# Side-chain substitutions in a minibinder against an archaeal DsrE family protein

The site on this archaeal DsrE family protein posed a problem of mixed chemistry. Its largely helical surface placed aromatic and aliphatic side chains, which favor burial, beside charged groups, which need either water or a polar partner. An 88-residue minibinder had to accommodate both with two of its helices.

Target sequence: MEERKKAYTIAIGDGAYTTERPYTMLRFAYTALLEGHTVNIFLVESGIFVGKKNQDPTTYDNVGKWLKDVIEEGANVKACGVCMKARGLSEDELLEGIKKTTMNGFLGMCEEADNIIFS

Starting binder sequence: NPELERFARMRKLLRTFLRASKRAIERAKASPEQQEAVRKMAEKMLEAIFDPGKRDAALRELLRFVRAFPPYNGEERAFIYAELAKAQ

Computed backbone of the complex, before any changes:
Amino acid sequence: MEERKKAYTIAIGDGAYTTERPYTMLRFAYTALLEGHTVNIFLVESGIFVGKKNQDPTTYDNVGKWLKDVIEEGANVKACGVCMKARGLSEDELLEGIKKTTMNGFLGMCEEADNIIFS
Amino acid sequence: NPELERFARMRKLLRTFLRASKRAIERAKASPEQQEAVRKMAEKMLEAIFDPGKRDAALRELLRFVRAFPPYNGEERAFIYAELAKAQ
């Protein structure tokens, strides 16, 4: 009778255009959002580059535009600040709506989740 | 690359459909059943982006949906028709 709204936390660790996993996770996130679920996305390690502004791939579909679409659909997206510093990505190079966070922030995302996916 | 262009057009079509549908739902105070119909159509569109064999059927179903969905006004239909034409 009552539809259960669930919370999903998804960690994306693969860099943009290195594997298809970021696309798969964004497709999943989009589906979950359309079903009315809460989606939290944590960009970690090389996955921080999925959230980079001004991506202009020639061979691959633009993963940044897919991320922007799921943000518009209601996903909460955060990027690991330590990973960004380690890889030279500054906060002003992130897509609009992405906030910097820490491992403690990721723990909090996991604590409120019904399901946790590390990709 | 024609396949990449088709992906991009279908992605934009899905965004346009969702934006227009959300506007119509809010303005017309669409019923839960009408809201569910939008979600189901959006899921079919998303699936079809990643499955070429489903694209033509999804576009045909979208065209029927846009014609028949009462909450839309003319502007919302026009937004969707314009993007639908580009995706075909």
């Amino acid at each position: 009778m009552e539809e259960r709204k669930k919370a999903y936390t998804i960690a994306i660790g693969d860099g943009a255009y290195t594997t298809e996993r970021p696309y798969t996770m964004l497709r999943f996130a989009y589906t979950a959002l359309l079903e009315g679920h809460t989606v939290n996305i944590f960009l970690v390690e090389s996955g921080i580059f999925v959230g980079k502004k001004n991506q202009d791939p020639t061979t691959y579909d633009n993963v940044g535009k897919w991320l922007k679409d799921v943000i518009e659909e209601g996903a909460n997206v955060k990027a690991c600040g330590v990973c960004m510093k380690a890889r030279g990505l500054s906060e002003d190079e992130l897509l609009e709506g992405i906030k910097k966070t820490t491992m403690n922030g990721f723990l909090g995302m996991c604590e409120e989740a019904d399901n946790i996916i590390f990709s | 690359n024609p396949e990449l262009e088709r992906f991009a057009r279908m992605r934009k079509l899905l965004r346009t459909f969702l934006r227009a549908s959300k506007r119509a739902i809010e303005r017309a105070k669409a019923s839960p059943e009408q809201q569910e119909a939008v979600r189901k159509m959006a899921e079919k569109m998303l699936e079809a982006i990643f499955d070429p064999g489903k694209r033509d059927a999804a576009l045909r179903e979208l065209l029927r949906f846009v014609r028949a969905f009462p909450p839309y006004n003319g502007e919302e239909r026009a937004f969707i028709y314009a993007e639908l034409a580009k995706a075909q």

Every structure and binding outcome here came from computational prediction rather than measurement. Each trial made one substitution in the parent, meaning the best design at that point, and was compared with it. Substituted positions always belong to the binder.

## Trial 1: R15H

R15, in helix 1, was replaced by histidine. The arginine hydrogen-bonded to target Y30, lay against target D69 and E72, and formed salt bridges with target E72 and E73. The variant ranked far lower and could not be placed reliably on the target. Histidine, shorter and mostly neutral, probably could not serve this acidic cluster.

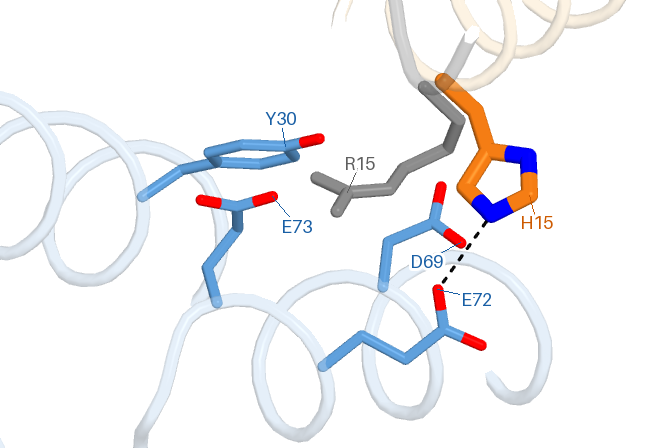
R15H near target Y30, D69, E72 and E73, with the old side chain in gray, the new one in orange and target residues in blue. These views use one predicted model apiece and draw its polar contacts as dashes; the description keeps to bonds found in a majority of the models.

## Trial 2: F7M

Methionine replaced F7, a helix 1 residue that only grazed target D61. The substitution was predicted to improve binding, and the variant became the parent. M7 made marginal contact with target Y23 and D61, while binder F50 gained packing against target Y23. The flexible methionine may have helped indirectly, by letting F50 settle against the target.

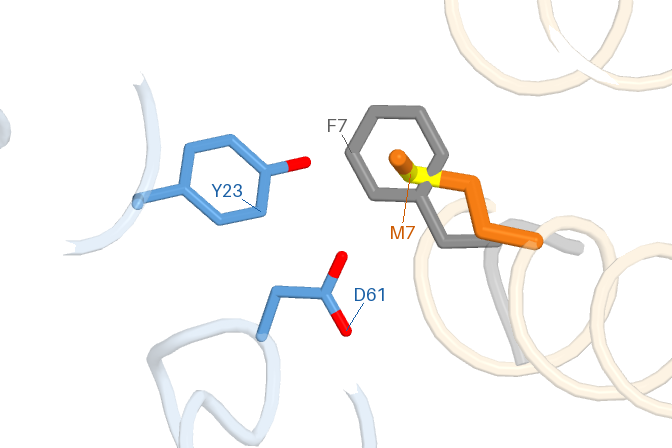
F7M with target Y23 and D61.

## Trial 3: R15L

Leucine was tried in place of R15, which engaged target Y30, D69, E72 and E73. Predicted binding was severely impaired, and no dependable binding geometry emerged. Leucine can form neither side-chain hydrogen bonds nor salt bridges, so it likely left the target's carboxylates without a partner.

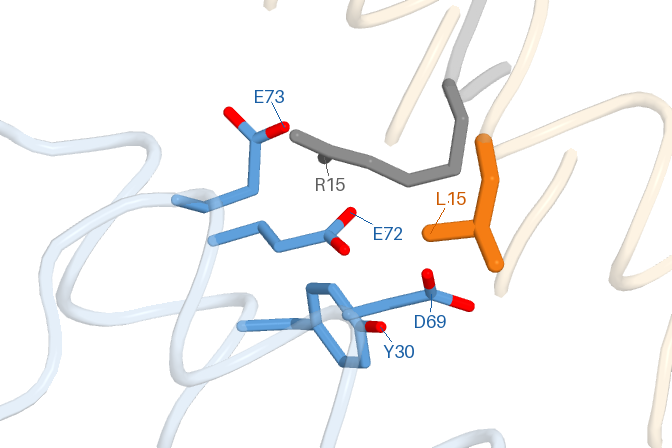
R15L with target Y30, D69, E72 and E73.

## Trial 4: F50Y

F50, in helix 2, rested against target Y23, R27 and W66 and was changed to tyrosine. This design ranked far below the parent, and its position on the target was uncertain. Because tyrosine adds only a hydroxyl, the result suggested that the ring's tip had little spare room or no partner for a polar group.

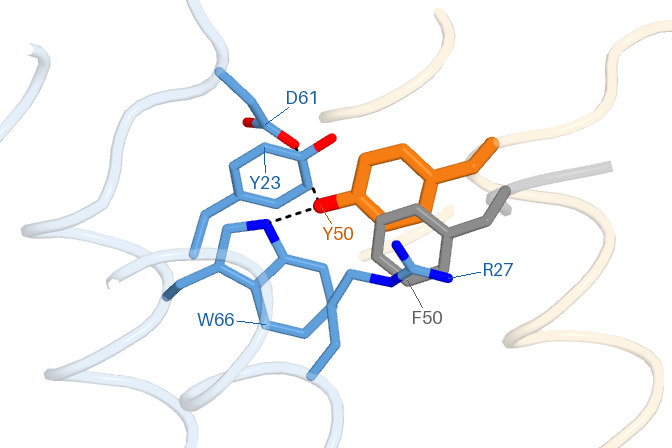
F50Y with target Y23, R27, D61 and W66.

## Trial 5: R15N

Asparagine took the place of R15, the hydrogen-bond partner of target Y30 and salt-bridge partner of target E72 and E73. The variant ranked far lower, with no trustworthy model of the complex. Polarity alone was apparently insufficient: like histidine and leucine, asparagine lacks arginine's reach and stable positive charge.

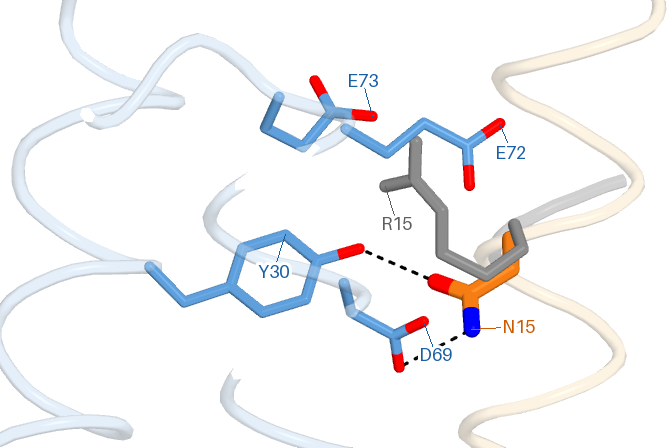
R15N with target Y30, D69, E72 and E73.

## Trial 6: L46S

L46, in helix 2, sat against target Y30, L34 and W66 and was exchanged for serine. The change was predicted to impair binding greatly, and the bound arrangement was left unresolved. A small polar side chain probably could not fill the space among these largely hydrophobic residues.

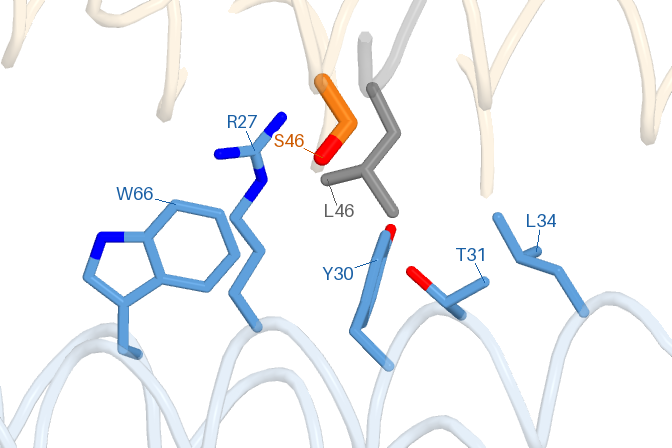
L46S with target R27, Y30, T31, L34 and W66.

## Trial 7: R11K

Lysine replaced R11 in helix 1. The arginine lay along target K65, W66 and D69, forming a salt bridge with D69 despite the nearby positive charge of K65. The variant ranked far lower and had no reliable placement. Since the charge was retained, the position seemed to need arginine's longer reach or its flat guanidinium group, which suits both aromatic rings and carboxylates.

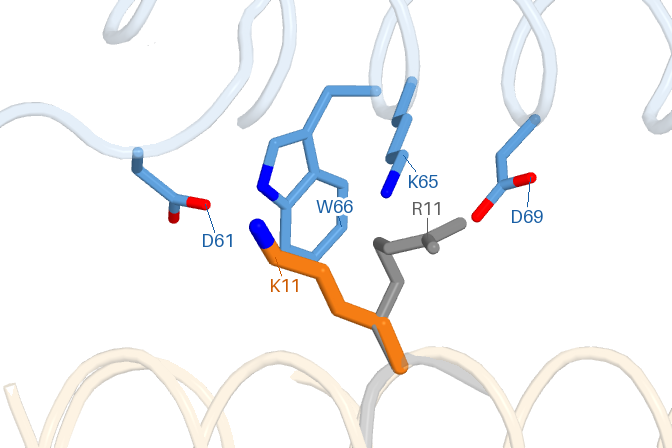
R11K, laid onto the parent's pose, with target D61, K65, W66 and D69.

## Trial 8: A8E

A8, in helix 1, had no consistent contact with the target and was changed to glutamate. The design ranked higher and was carried forward, making F7M/A8E the parent. E8 formed a salt bridge with target K65. Elsewhere, binder R15 gained a salt bridge with target D69, and binder L4 lost contact with target T59. The new ion pairs plausibly explained the gain, and E8 may also have eased repulsion between target K65 and binder R11.

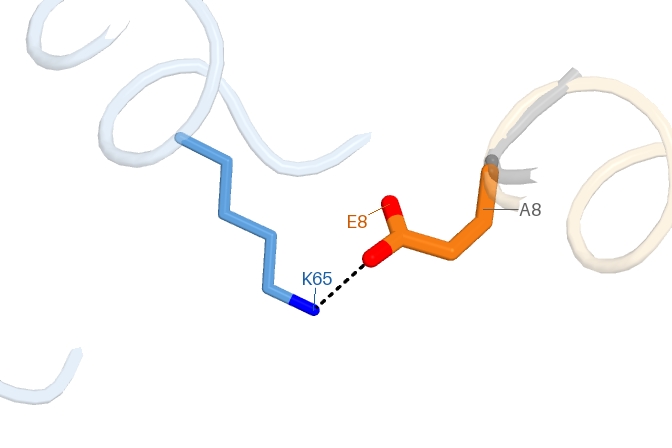
A8E with target K65.

## Trial 9: F50A

Alanine was substituted for F50, whose ring met target Y23, R27 and W66. Binding was predicted to be impaired. A50 reached only target R27, and binder L46 lost contact with target L34, although binder L4 and M7 gained packing against target T59 and D61, respectively. Those gains apparently did not make up for the missing aromatic contacts.

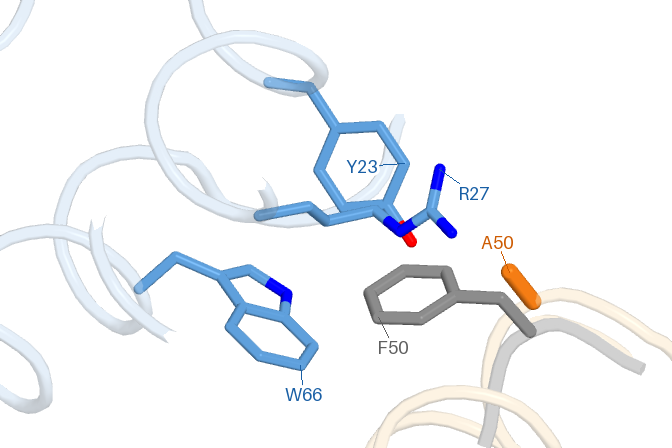
F50A with target Y23, R27 and W66.

## Trial 10: R11L

R11, which contacted target K65 and W66 and paired with target D69, was changed to leucine. The variant ranked far below the parent, and no convincing complex was obtained. Any relief of repulsion from target K65 was probably outweighed by the loss of arginine's salt bridge and extended packing.

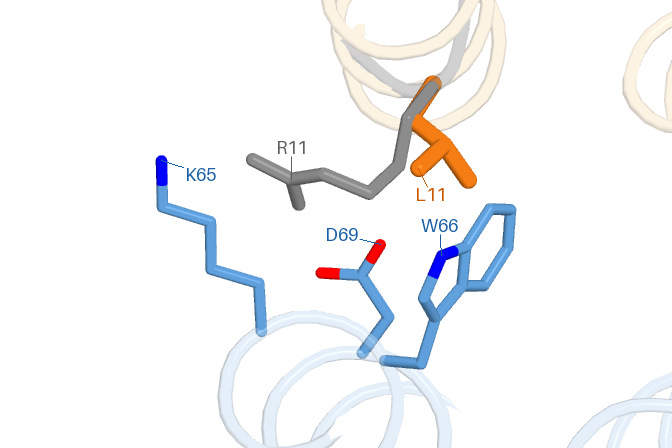
R11L, laid onto the parent's pose, with target K65, W66 and D69.

## Trial 11: E8K

Lysine replaced E8, the salt-bridge partner of target K65. This charge reversal ranked lower. K8 found no lasting contact with the target, and binder R11 lost its packing against target D69. The result fitted a preference for negative charge opposite the target's lysine.

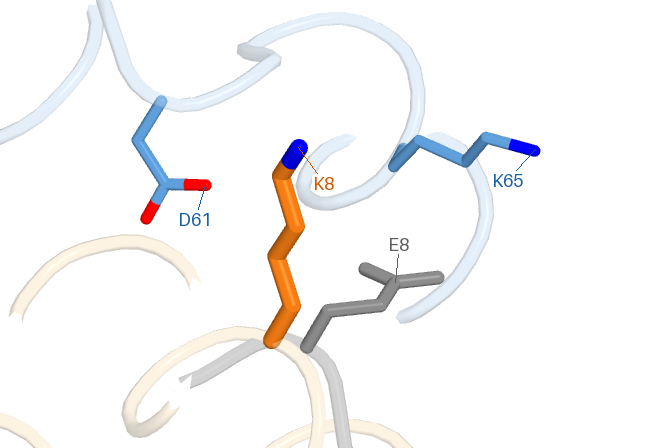
E8K with target D61 and K65.

## Trial 12: K22Y

K22, in helix 1, formed a salt bridge with target E73 and was replaced by tyrosine. Predicted binding was essentially unchanged, and the parent was kept. Y22 lay against target E73 and hydrogen-bonded to it, while binder R15 lost its salt bridge with target D69. The new contacts appeared roughly to balance the lost ones, so a positive charge was not required here.

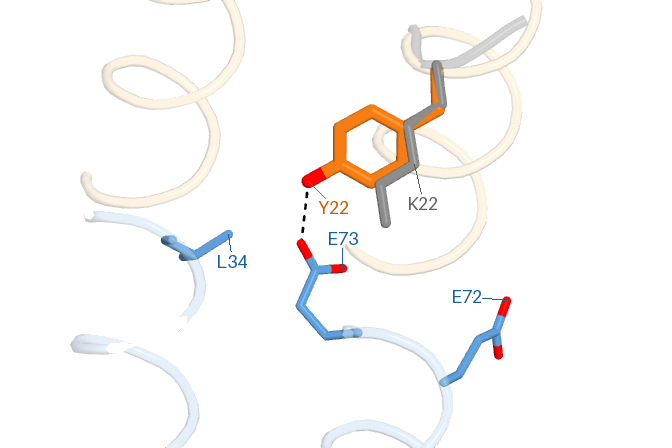
K22Y with target L34, E72 and E73.

## Trial 13: R15L

Leucine was placed at position 15 of the F7M/A8E parent, where arginine hydrogen-bonded to target Y30 and formed salt bridges with target D69, E72 and E73. The design ranked far lower and lacked a well-defined bound position. The added ion pair at binder E8 evidently could not stand in for this network.

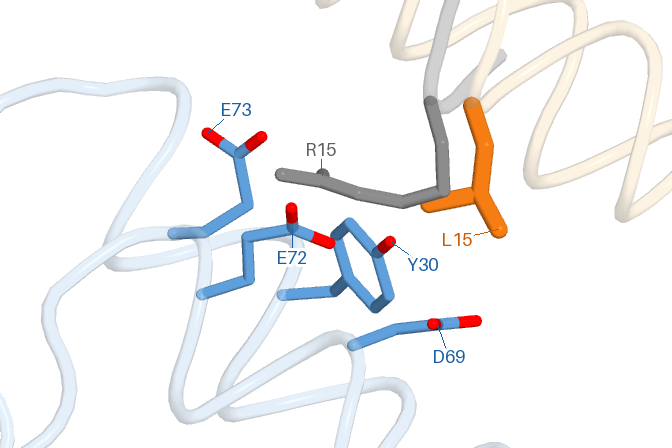
R15L with target Y30, D69, E72 and E73.

## Trial 14: K22I

Isoleucine replaced K22, which paired with target E73. The substitution was predicted to impair binding sharply, and the binder could not be positioned with confidence. Lost charge alone was an unlikely cause, since tyrosine had been tolerated. Isoleucine's branched shape or lack of a polar tip may have mattered, but there were no reliable contacts to settle the question.

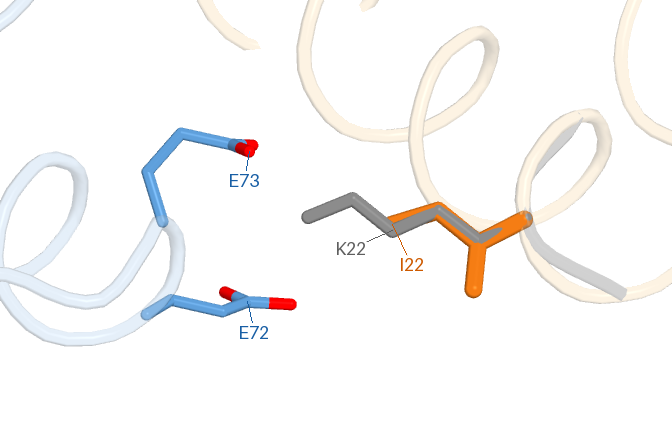
K22I, laid onto the parent's pose, with target E72 and E73.

## Trial 15: E43L

E43, in helix 2, was changed to leucine. The glutamate lay against target L34 and E35, close to the negative charge of the latter. The variant ranked higher, and F7M/A8E/E43L became the parent. L43 kept both contacts and added target T31, probably replacing charge repulsion with useful nonpolar packing. Binder K22 lost its salt bridge with target E73, a further sign that this pair was dispensable.

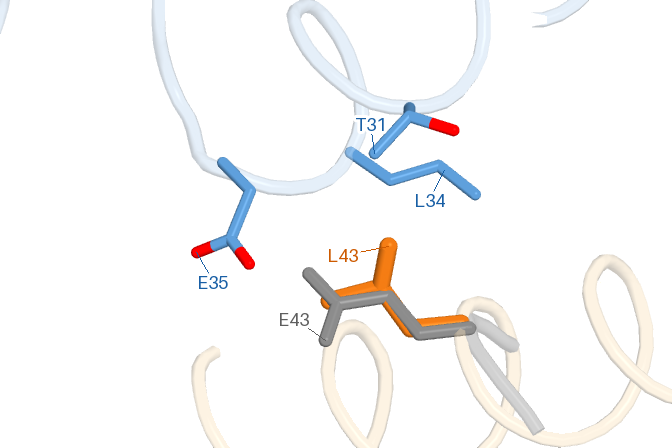
E43L with target T31, L34 and E35.

## Trial 16: R11L

In the new parent, leucine replaced R11, which still touched target K65 and W66 and formed a salt bridge with target D69. The variant ranked far lower. L11 contacted only target W66. Binder E8 also lost its salt bridge with target K65, and binder R15 lost its hydrogen bond to target Y30 and its packing against target E72. R11 thus seemed to hold neighboring interactions in register as well as making its own.

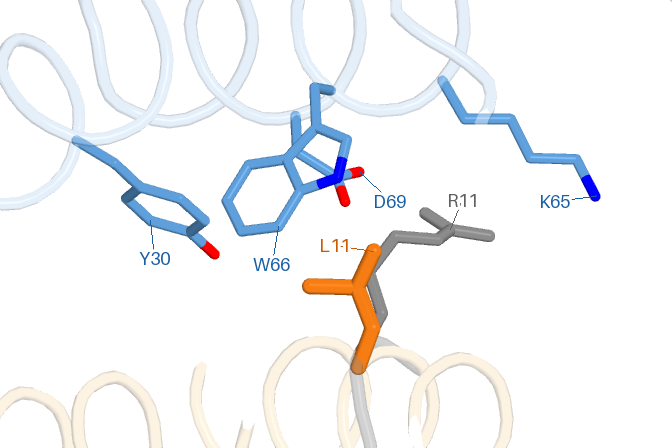
R11L with target Y30, K65, W66 and D69.

## Trial 17: E8L

Leucine was substituted for E8, which paired with target K65 but also lay near the like charge of target D61. The change was predicted to impair binding. L8 merely brushed target D61, suggesting that the salt bridge had been worth more than any repulsion removed with it.

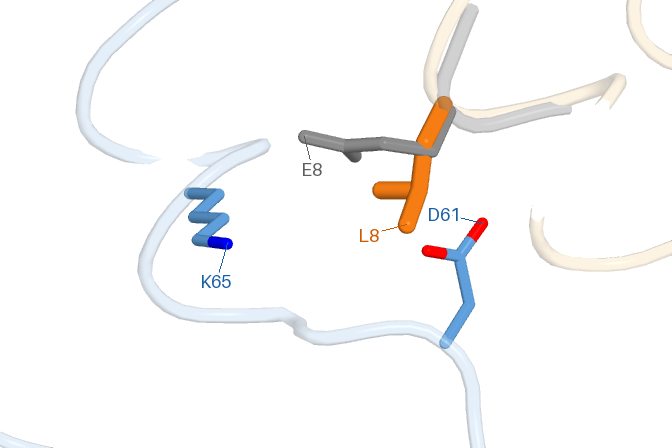
E8L with target D61 and K65.

## Trial 18: L46Y

Tyrosine replaced L46, which in this parent was in contact with target Y30, T31, L34 and W66. The design ranked below the parent. Y46 hydrogen-bonded to the backbone of target R27 and lay against target R27, Y30, L34 and W66. However, binder L18, L43 and F50 lost their packing against target Y30, T31 and Y23, respectively. The larger ring likely made its contacts at the expense of its neighbors.

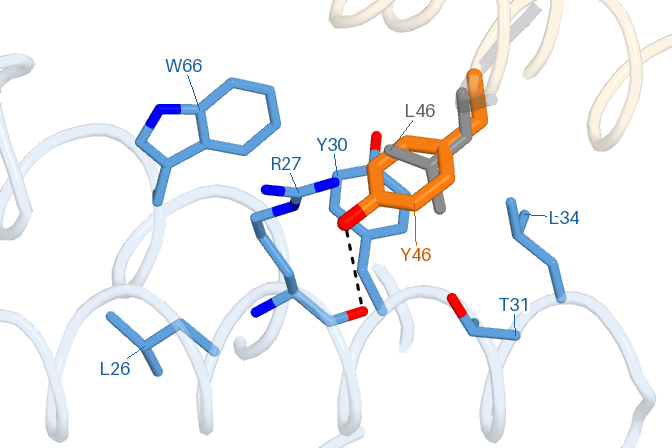
L46Y with target L26, R27, Y30, T31, L34 and W66.

## Trial 19: R39Y

R39, a helix 2 residue in glancing contact with target L34 and G36, was changed to tyrosine. The variant ranked about level with the parent and was not carried forward. Y39 rested against target L34, and binder K22 regained its salt bridge with target E73. The contacts did not explain why these additions brought no clear benefit.

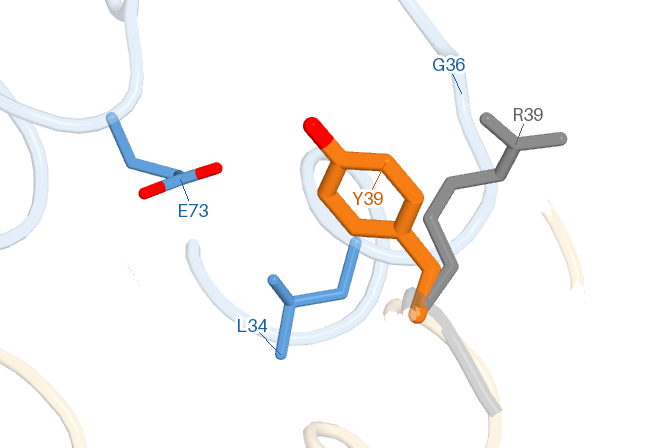
R39Y with target L34, G36 and E73.

## Final design: F7M/A8E/E43L

The best design overall was F7M/A8E/E43L, from trial 15. It ranked far higher than the starting binder, and its interface was predicted with confidence.

Final binder sequence: NPELERMERMRKLLRTFLRASKRAIERAKASPEQQEAVRKMALKMLEAIFDPGKRDAALRELLRFVRAFPPYNGEERAFIYAELAKAQ

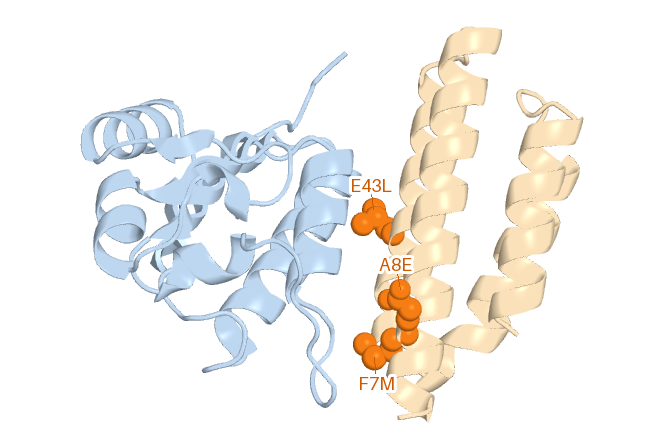
The whole final complex, with the target in pale blue, the binder in pale orange and the side chains that differ from the start as orange spheres.

## What this target wanted from a binder

On helix 1, the predictions favored arginine at positions 11 and 15, the first lying against target W66 and pairing with D69, the second linking target Y30 to the acidic D69, E72 and E73. Every replacement tried at either position ranked far lower, even lysine at 11. Glutamate at position 8, opposite target K65, was preferred to alanine, lysine or leucine, and methionine was preferred to phenylalanine at position 7. Position 22 accepted lysine or tyrosine, both able to offer a polar group to target E73, but not isoleucine.

On helix 2, the predictions favored nonpolar side chains of well-matched size: leucine at 43 beside target T31, L34 and E35, leucine at 46 among target Y30, T31, L34 and W66, and phenylalanine at 50 against target Y23, R27 and W66. Position 39 accepted arginine and tyrosine about equally. Binder L4, L14, L18, R19, A42 and I49 completed the modelled interface, but their preferences were not tested.

The predictions argued against shortening or neutralizing R11 and R15, placing an acid at 43 or a lysine at 8, and shrinking or adding a hydroxyl to the side chains at 46 and 50. Extra contacts alone did not ensure a higher rank, particularly when they displaced the packing around them.